# Designing a minibinder for a TACK group endonuclease

The target is an endonuclease, or possibly one domain of it, from the TACK group of archaea.

Target sequence: MVSEVVARRRNAFNVERRLVKLLSTNPENHVFRVPVSGVGEHFPDVFMVNNIEDRIVAFEVKVTSGKKVKIKGFQVSKLFRFLDAFKRYSKREAVLAVWFSSAQKWVFKRVDSLFSVDMVVTVEDESDWTPNVRLRGKA

The binder is a helical minibinder of 68 residues.

Starting sequence: MEEIFEEFKEAFEKGGEKKQRQVAKKFFEKFKDDKEKLEEYLDESINSKDPIKIFFSVAVLLFYDSSR

Modelled complex:
Amino acid sequence: MVSEVVARRRNAFNVERRLVKLLSTNPENHVFRVPVSGVGEHFPDVFMVNNIEDRIVAFEVKVTSGKKVKIKGFQVSKLFRFLDAFKRYSKREAVLAVWFSSAQKWVFKRVDSLFSVDMVVTVEDESDWTPNVRLRGKA
Amino acid sequence: MEEIFEEFKEAFEKGGEKKQRQVAKKFFEKFKDDKEKLEEYLDESINSKDPIKIFFSVAVLLFYDSSR
């Protein structure tokens, strides 16, 4: 019998894996899920490397059945510490990826390293970062 | 060091996340007592622009960070 704790962890894994699948539809993207581990870690939930664009992106992933989520500034500042190690990439981006499960919709918000402030993401927000997934020939 | 990295590449291609973690742990445990060599390899891997090698270094660092 699956415990309630295991079921909750399974849901978090599923949303992160959903993001990996979405981003990986572009074969130029190499997308990795980082296992959740101990206190004090400075690792993203997911990161992506695209050598054609000289880009590395670190994601903090959230899921909600509601219409908004609050994200504490410290939850994203660790992404910049991770990204600082990758000086070989000219584009280093930190992104909040929020899955709104009732709406079945992602919202992506790029964050600036100068912010240590709390953020709110709503299901009605437009993404200001777009996955590099090209569909039907439109840029 | 490269033998275990090749094992990691195989685990990434065919084996899944559990095997990937096992291989990363094996690497860390084998080299944890030579921190200078370990750090040099991980630094080189992070700067390599090889996505799988980068991911391997991140996977190994998870064990290194937790052992501080």

The site on the target spans strand residues such as Phe32, Val34 and Phe47, loop residues such as Pro35, Phe43, Phe86 and Arg88, and helix residues such as Arg17 and Phe82. All structures and binding effects here are computational predictions, with no experimental measurement behind them. Each trial mutates the reference, meaning the best design so far, and is compared with it.

Trial 1. What follows from mutating the binder's Glu17 to Gln and Leu61 to Glu? Prediction: binding is much weaker, and the variant cannot be placed reliably on the target. In the reference, Glu17 of helix 2 forms salt bridges with target Arg17 and Arg33, while Leu61 of helix 4 rests on target Phe43. Removing a paired charge and putting a charge against an aromatic ring could both be costly. The starting design remains the reference.

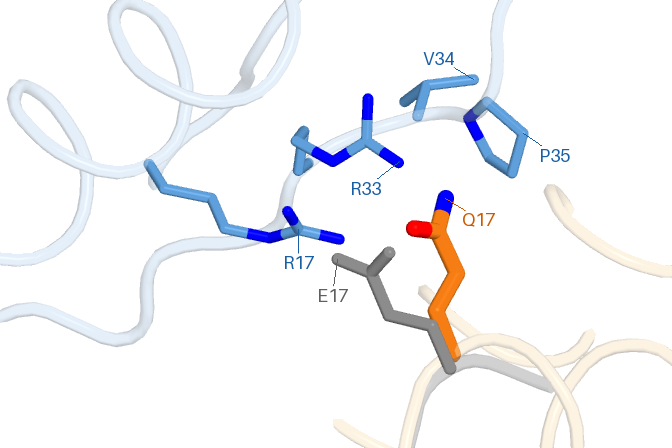
Glu17 to Gln near target Arg17 and Arg33, with the variant laid onto the earlier pose, the old side chain gray, the new one orange and target residues blue. These views use one predicted model apiece and draw its polar contacts as dashes; the discussion ignores those that don't recur across predictions.

Trial 2. How does the binder fare with Ile46 to Val and Phe55 to Met? Prediction: the modelled interface deteriorates. Val46 in helix 3 still meets target Ala85 and Phe86, and Met55 in helix 4 still meets target Phe32 and Phe47. With the same partners, the contacts do not explain the loss, though the smaller side chains may cover them less fully. Neither mutation is kept.

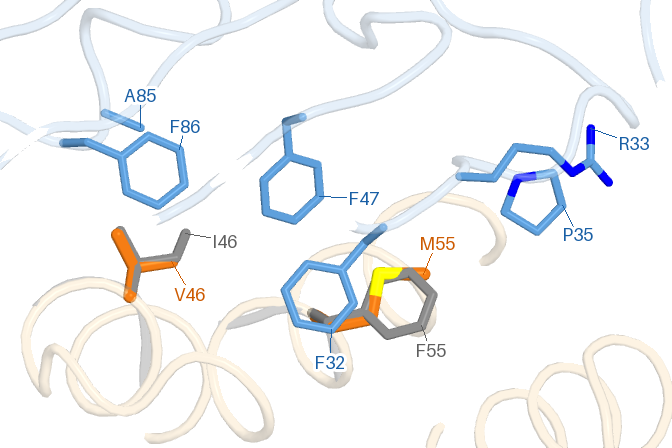
Phe55 to Met and Ile46 to Val, with target Phe32, Phe47, Ala85 and Phe86.

Trial 3. What if the binder's Phe55 becomes Leu and Val58 becomes Ala? Prediction: the pair is strongly deleterious, leaving no dependable binding arrangement. In the reference, Phe55 lies against target Phe32 and Phe47, and Val58 sits among target Val34, Phe43, Phe47 and Phe82. Shrinking both on one face of helix 4 probably leaves this hydrophobic surface underfilled. The reference stands.

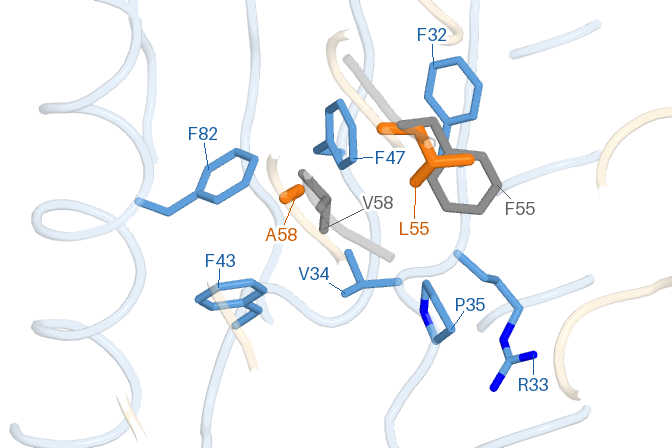
Val58 to Ala and Phe55 to Leu, with target Phe32, Val34, Phe43, Phe47 and Phe82.

Trial 4. What is the effect of Lys49 to Met with Val58 to Met in the binder? Prediction: binding is weaker. Met49, in the loop before helix 4, keeps the backbone hydrogen bond to target Asn51 and the packing on Arg88 and Tyr89. It lacks lysine's amino group, and loses the salt bridge to target Asp54 and the hydrogen bond to the Arg88 backbone. Met58 trades target Val34 for Phe86. Either change could be responsible, and both are dropped.

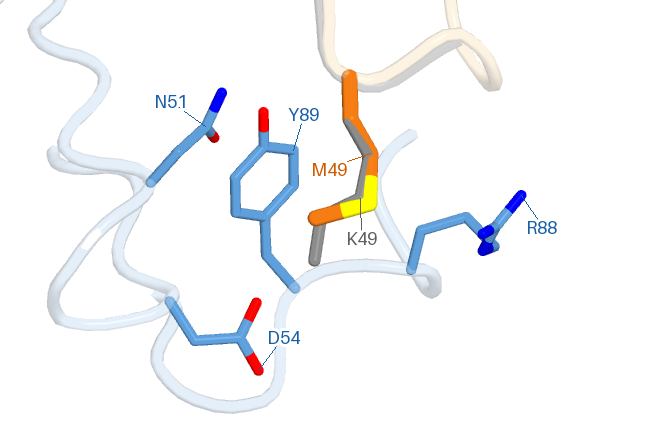
Lys49 to Met, with target Asn51, Asp54, Arg88 and Tyr89.

Trial 5. What happens when the binder takes Phe12 to Tyr, Ile46 to Ala and Pro51 to Met? Prediction: the modelled interface deteriorates sharply. Tyr12 in helix 1 leaves target Phe32 and only grazes His30. Met51 in helix 4 also loses target Phe32, while keeping His30 and Val49. Ala46 gives up target Ala85 and scarcely reaches Phe86. Binder Phe55 gains target His30 and Val31 as Val58 loses Val34, suggesting a shifted, poorer fit. Nothing is carried forward.

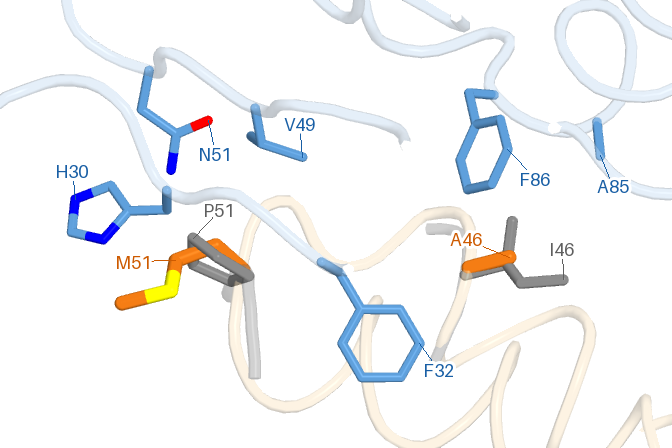
Pro51 to Met and Ile46 to Ala, with target His30, Phe32, Val49, Ala85 and Phe86.

Trial 6. What does the binder's Val58 to Arg do alone? Prediction: binding is far weaker, with no trustworthy model of the complex. Valine occupies the hollow lined by target Val34, Phe43, Phe47 and Phe82. Arginine is probably too long for it, and its charge would have no acidic partner among those residues. Valine stays.

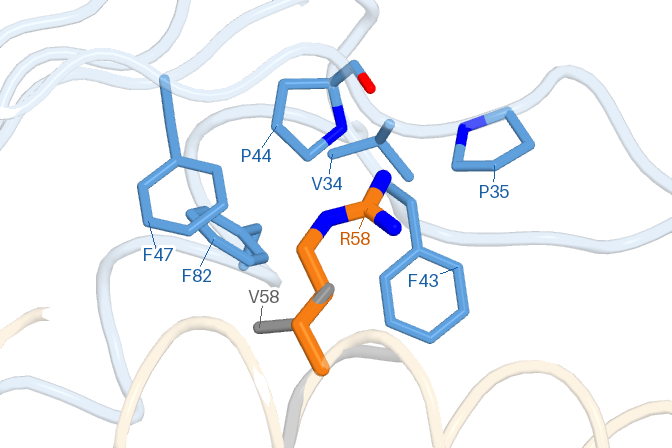
Val58 to Arg near target Val34, Phe43, Phe47 and Phe82, with the variant laid onto the earlier pose.

Trial 7. How do Ile52 to Leu, Val58 to Ala and Leu62 to Gln act together in the binder's helix 4? Prediction: the combination is deleterious. Position 52 only brushes target Phe32 either way. Ala58 loses target Val34 and hardly reaches the surrounding phenylalanines. Gln62 keeps target Phe43 but exchanges packing on Val34 and Pro35 for a hydrogen bond to Ser37. That bond seemingly cannot repay the lost hydrophobic contact, and the reference is unchanged.

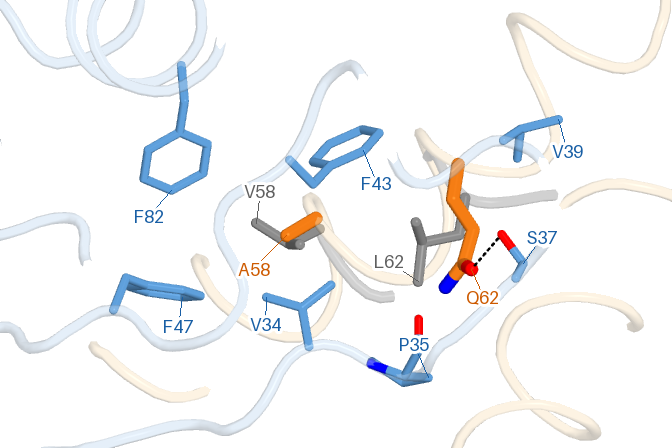
Leu62 to Gln and Val58 to Ala, with target Val34, Pro35, Ser37, Phe43 and Phe47.

Trial 8. What comes of the binder's Ile46 to Pro and Lys49 to Arg? Prediction: binding is weaker. Pro46 retains target Ala85 and Phe86, though proline may strain helix 3. Arg49 preserves the contacts with target Asn51, Asp54 and Tyr89, but neither packs on Arg88 nor bonds to its backbone. As in trial 4, the loss coincides with removal of lysine's bond to that backbone, although neither trial isolates it. Both mutations are discarded.

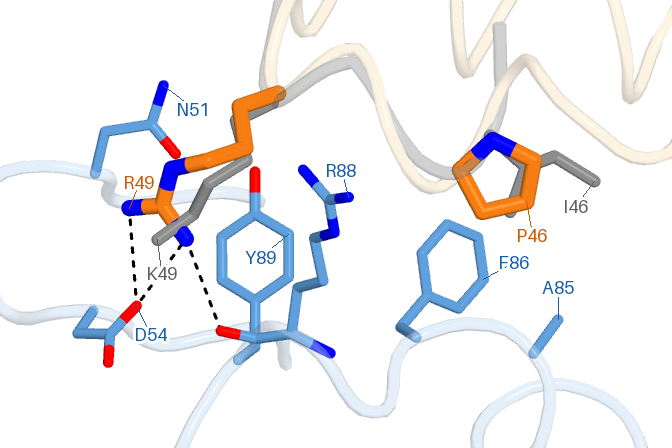
Lys49 to Arg and Ile46 to Pro, with target Asp54, Ala85, Phe86, Arg88 and Tyr89.

Trial 9. What results from Ile52 to Leu, Leu62 to Val and Ser66 to Glu in the binder? Prediction: the modelled interface improves. Leu52 stays marginal at target Phe32, and Val62 keeps target Phe43 while releasing Val34 and Pro35. Near the end of helix 4, where serine had no consistent partner, the longer Glu66 hydrogen-bonds to target Ser37. That bond may help, but the credit cannot be divided. All three mutations enter the new reference.

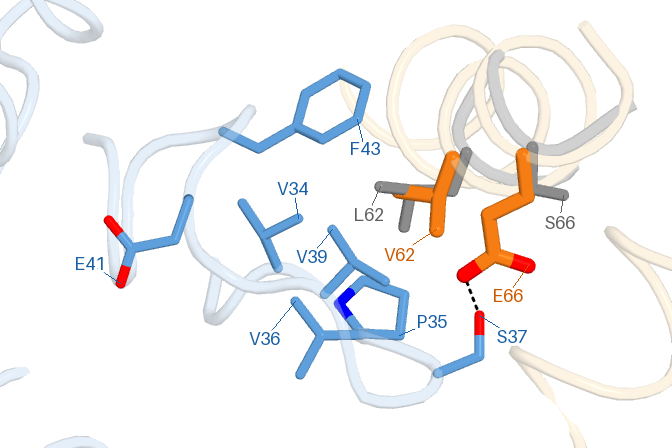
Leu62 to Val and Ser66 to Glu, with target Val34, Pro35, Ser37 and Phe43.

Trial 10. What about the binder's Arg21 to Lys with Glu66 to Asn? Prediction: the pair is essentially neutral. Lys21 in helix 2 lies on target Pro35 as arginine did, keeping the positive charge. The shorter Asn66 loses the hydrogen bond to target Ser37 and makes only faint contact. Unless the mutations offset each other, that bond is worth little. The reference is retained.

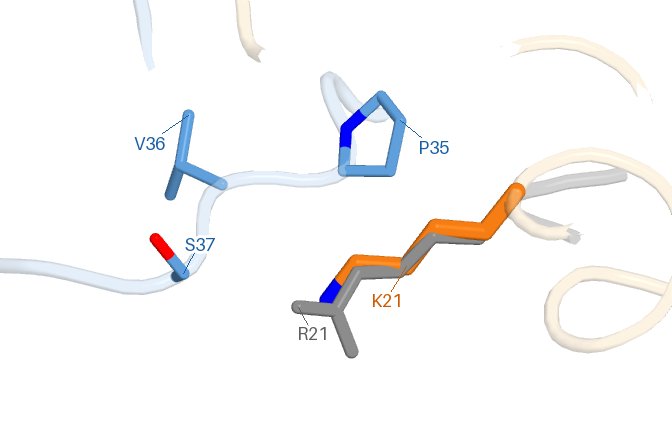
Arg21 to Lys, with target Pro35, Val36 and Ser37.

Trial 11. How does the binder respond to Leu52 to Gly and Val58 to Gln? Prediction: binding is much weaker, and no credible bound arrangement emerges. Leu52 had little contact with target Phe32, but glycine could loosen helix 4. Gln58 would bring a polar amide into the hydrophobic hollow around target Phe43 and Phe47, a plausible echo of trial 6. Neither is adopted.

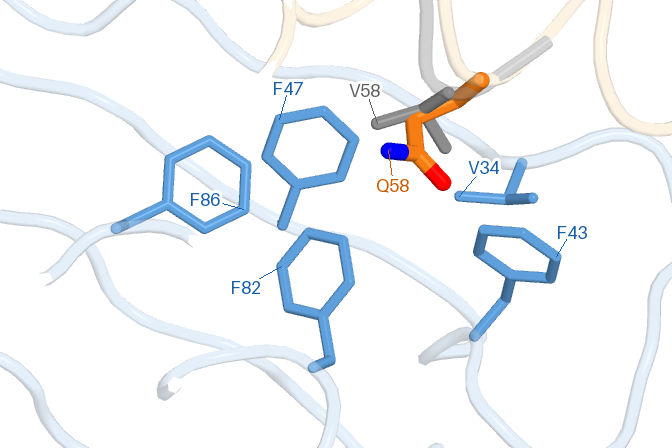
Val58 to Gln, with target Val34, Phe43, Phe47, Phe82 and Phe86.

Trial 12. What does the binder's Arg21 to Met do on its own? Prediction: binding is stronger. Methionine lies on target Pro35 as arginine did, and binder Glu17 now packs there too. An uncharged chain may suit the proline ring better than arginine or lysine, and may leave Glu17 freer to settle against the target. Met21 joins the reference.

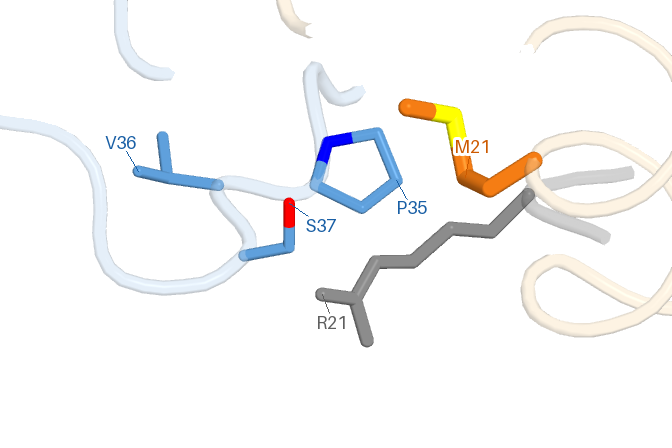
Arg21 to Met, with target Pro35, Val36 and Ser37.

Trial 13. What if the binder's Glu17 and Ile54 both become Ala? Prediction: the mutations are strongly deleterious, and the binder's placement becomes uncertain. Ala17 cannot form glutamate's salt bridges with target Arg17 and Arg33, and offers less to Pro35. Ala54 removes most of a helix 4 side chain that packed on target Phe47, Phe86 and Tyr89. Either loss could matter greatly, and the reference stands.

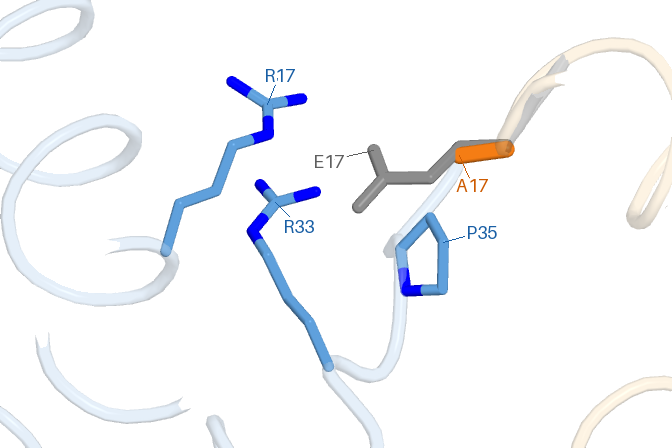
Glu17 to Ala near target Arg17, Arg33 and Pro35, with the variant laid onto the earlier pose.

Trial 14. What is the effect of Phe12 to Val, Asn47 to His and Glu66 to Tyr in the binder? Prediction: the modelled interface deteriorates. The small Val12 no longer holds target Phe32, although binder Leu52 now packs there. His47 in helix 3 still touches target Arg88 but loses the hydrogen bond that the Asn47 backbone makes to it in the reference. Tyr66 gives up target Ser37 and finds no lasting partner. Given trial 10, the first two losses seem likelier causes. None is kept.

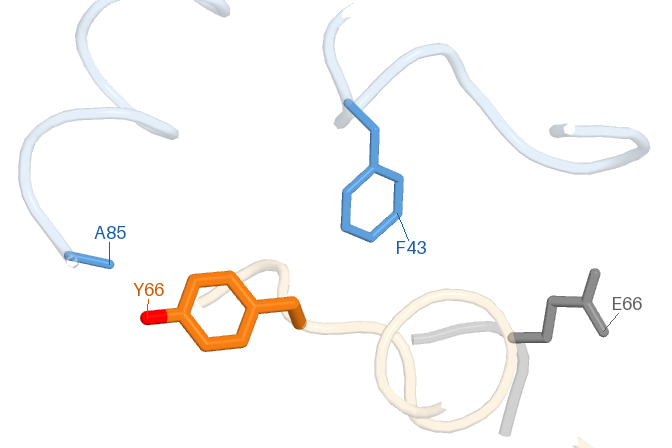
Glu66 to Tyr, with target Phe43 and Ala85, and the old binder laid onto the new pose.

Trial 15. How does the binder's Asp65 to Ala fare? Prediction: binding is about unchanged. Alanine, late in helix 4, keeps aspartate's contact with target Phe43 and adds Val39. The aspartate's charge therefore seems dispensable beside these nonpolar residues. Without a clear gain, the reference keeps Asp65.

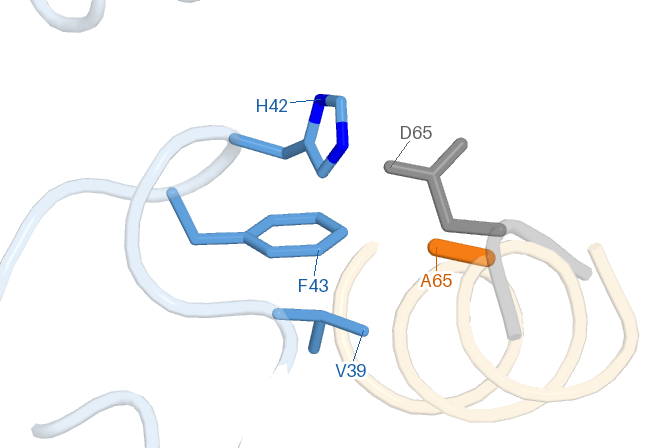
Asp65 to Ala, with target Val39, His42 and Phe43.

Trial 16. What follows from the binder's Glu17 to Asn and Val58 to Leu? Prediction: the modelled interface deteriorates greatly. Short, neutral Asn17 loses the salt bridges and the packing on target Pro35, only skimming Arg33. Leu58 keeps target Phe43, Phe47 and Phe82 but loses Val34. Binder Ile54, Asp65 and Glu66 also part from target Tyr89, Phe43 and Ser37, respectively. The bulkier leucine may displace helix 4, though its effect cannot be separated from the lost charge. Both are dropped.

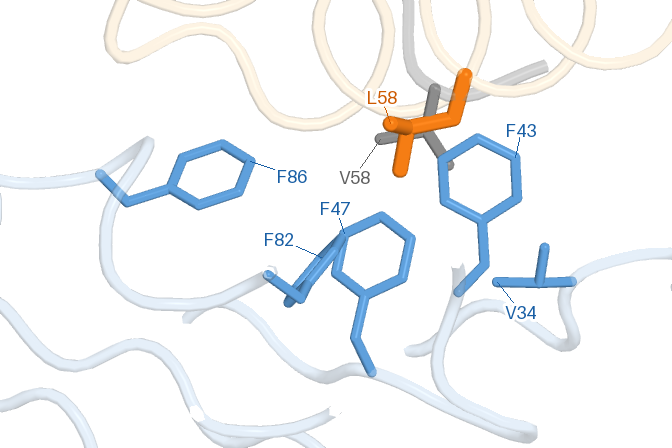
Val58 to Leu, with target Val34, Phe43, Phe47, Phe82 and Phe86.

Trial 17. What happens with Asn47 to Gln and Asp65 to Glu in the binder? Prediction: the pair is beneficial. Each side chain grows by a methylene group. Gln47 stops packing on target Arg88 but keeps its backbone hydrogen bond there, and adds a bond to the backbone of target Ala85. Glu65 extends from target Phe43 to Val39 and His42, while binder Glu66 loses its bond to target Ser37. Extra reach at either position may explain the gain. Both mutations are kept.

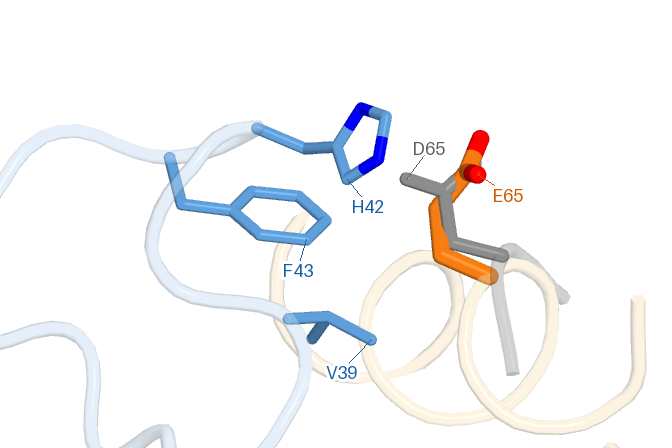
Asp65 to Glu, with target Val39, His42 and Phe43.

The design from trial 17 is the best overall. It carries Arg21 to Met, Asn47 to Gln, Ile52 to Leu, Leu62 to Val, Asp65 to Glu and Ser66 to Glu. Its interface is confidently modelled, and its predicted binding is much stronger than that of the starting design.

Final sequence: MEEIFEEFKEAFEKGGEKKQMQVAKKFFEKFKDDKEKLEEYLDESIQSKDPLKIFFSVAVLVFYEESR

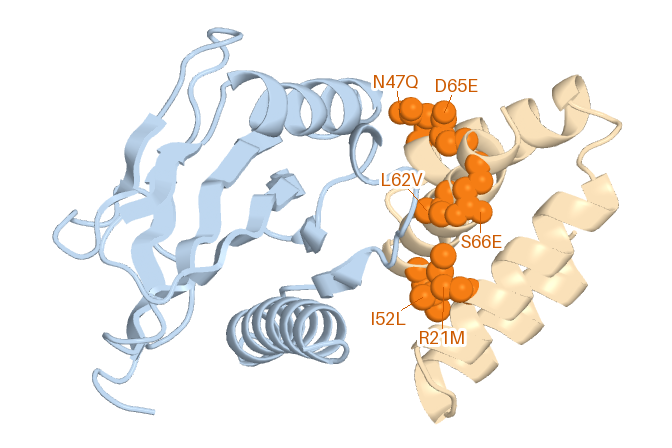
The final complex, with the target pale blue, the binder pale orange and side chains that differ from the start as orange spheres.

The predictions favor a closely fitted hydrophobic face on the binder's helix 4. Pro51, Ile54, Phe55, Val58, Leu61 and Val62 cover the target's aromatic patch around Phe32, Phe43, Phe47 and Phe86, flanked by binder Phe12 and Ile46. Position 58 appears to need a compact, branched nonpolar side chain: every variant replacing its valine fares worse, although only arginine is tested alone.

Around this face, the predictions favor an acidic residue at binder position 17 for target Arg17 and Arg33, and lysine at 49 for target Asp54 and the Arg88 backbone. Uncharged methionine at binder position 21 suits target Pro35, while Gln47 and Glu65 are favored as a pair. Binder position 66 looks more tolerant, since its bond to target Ser37 appears optional. The changes to avoid are charged or polar groups in the hydrophobic patch, smaller side chains at its main packing positions, and removal of the paired charges at binder positions 17 and 49.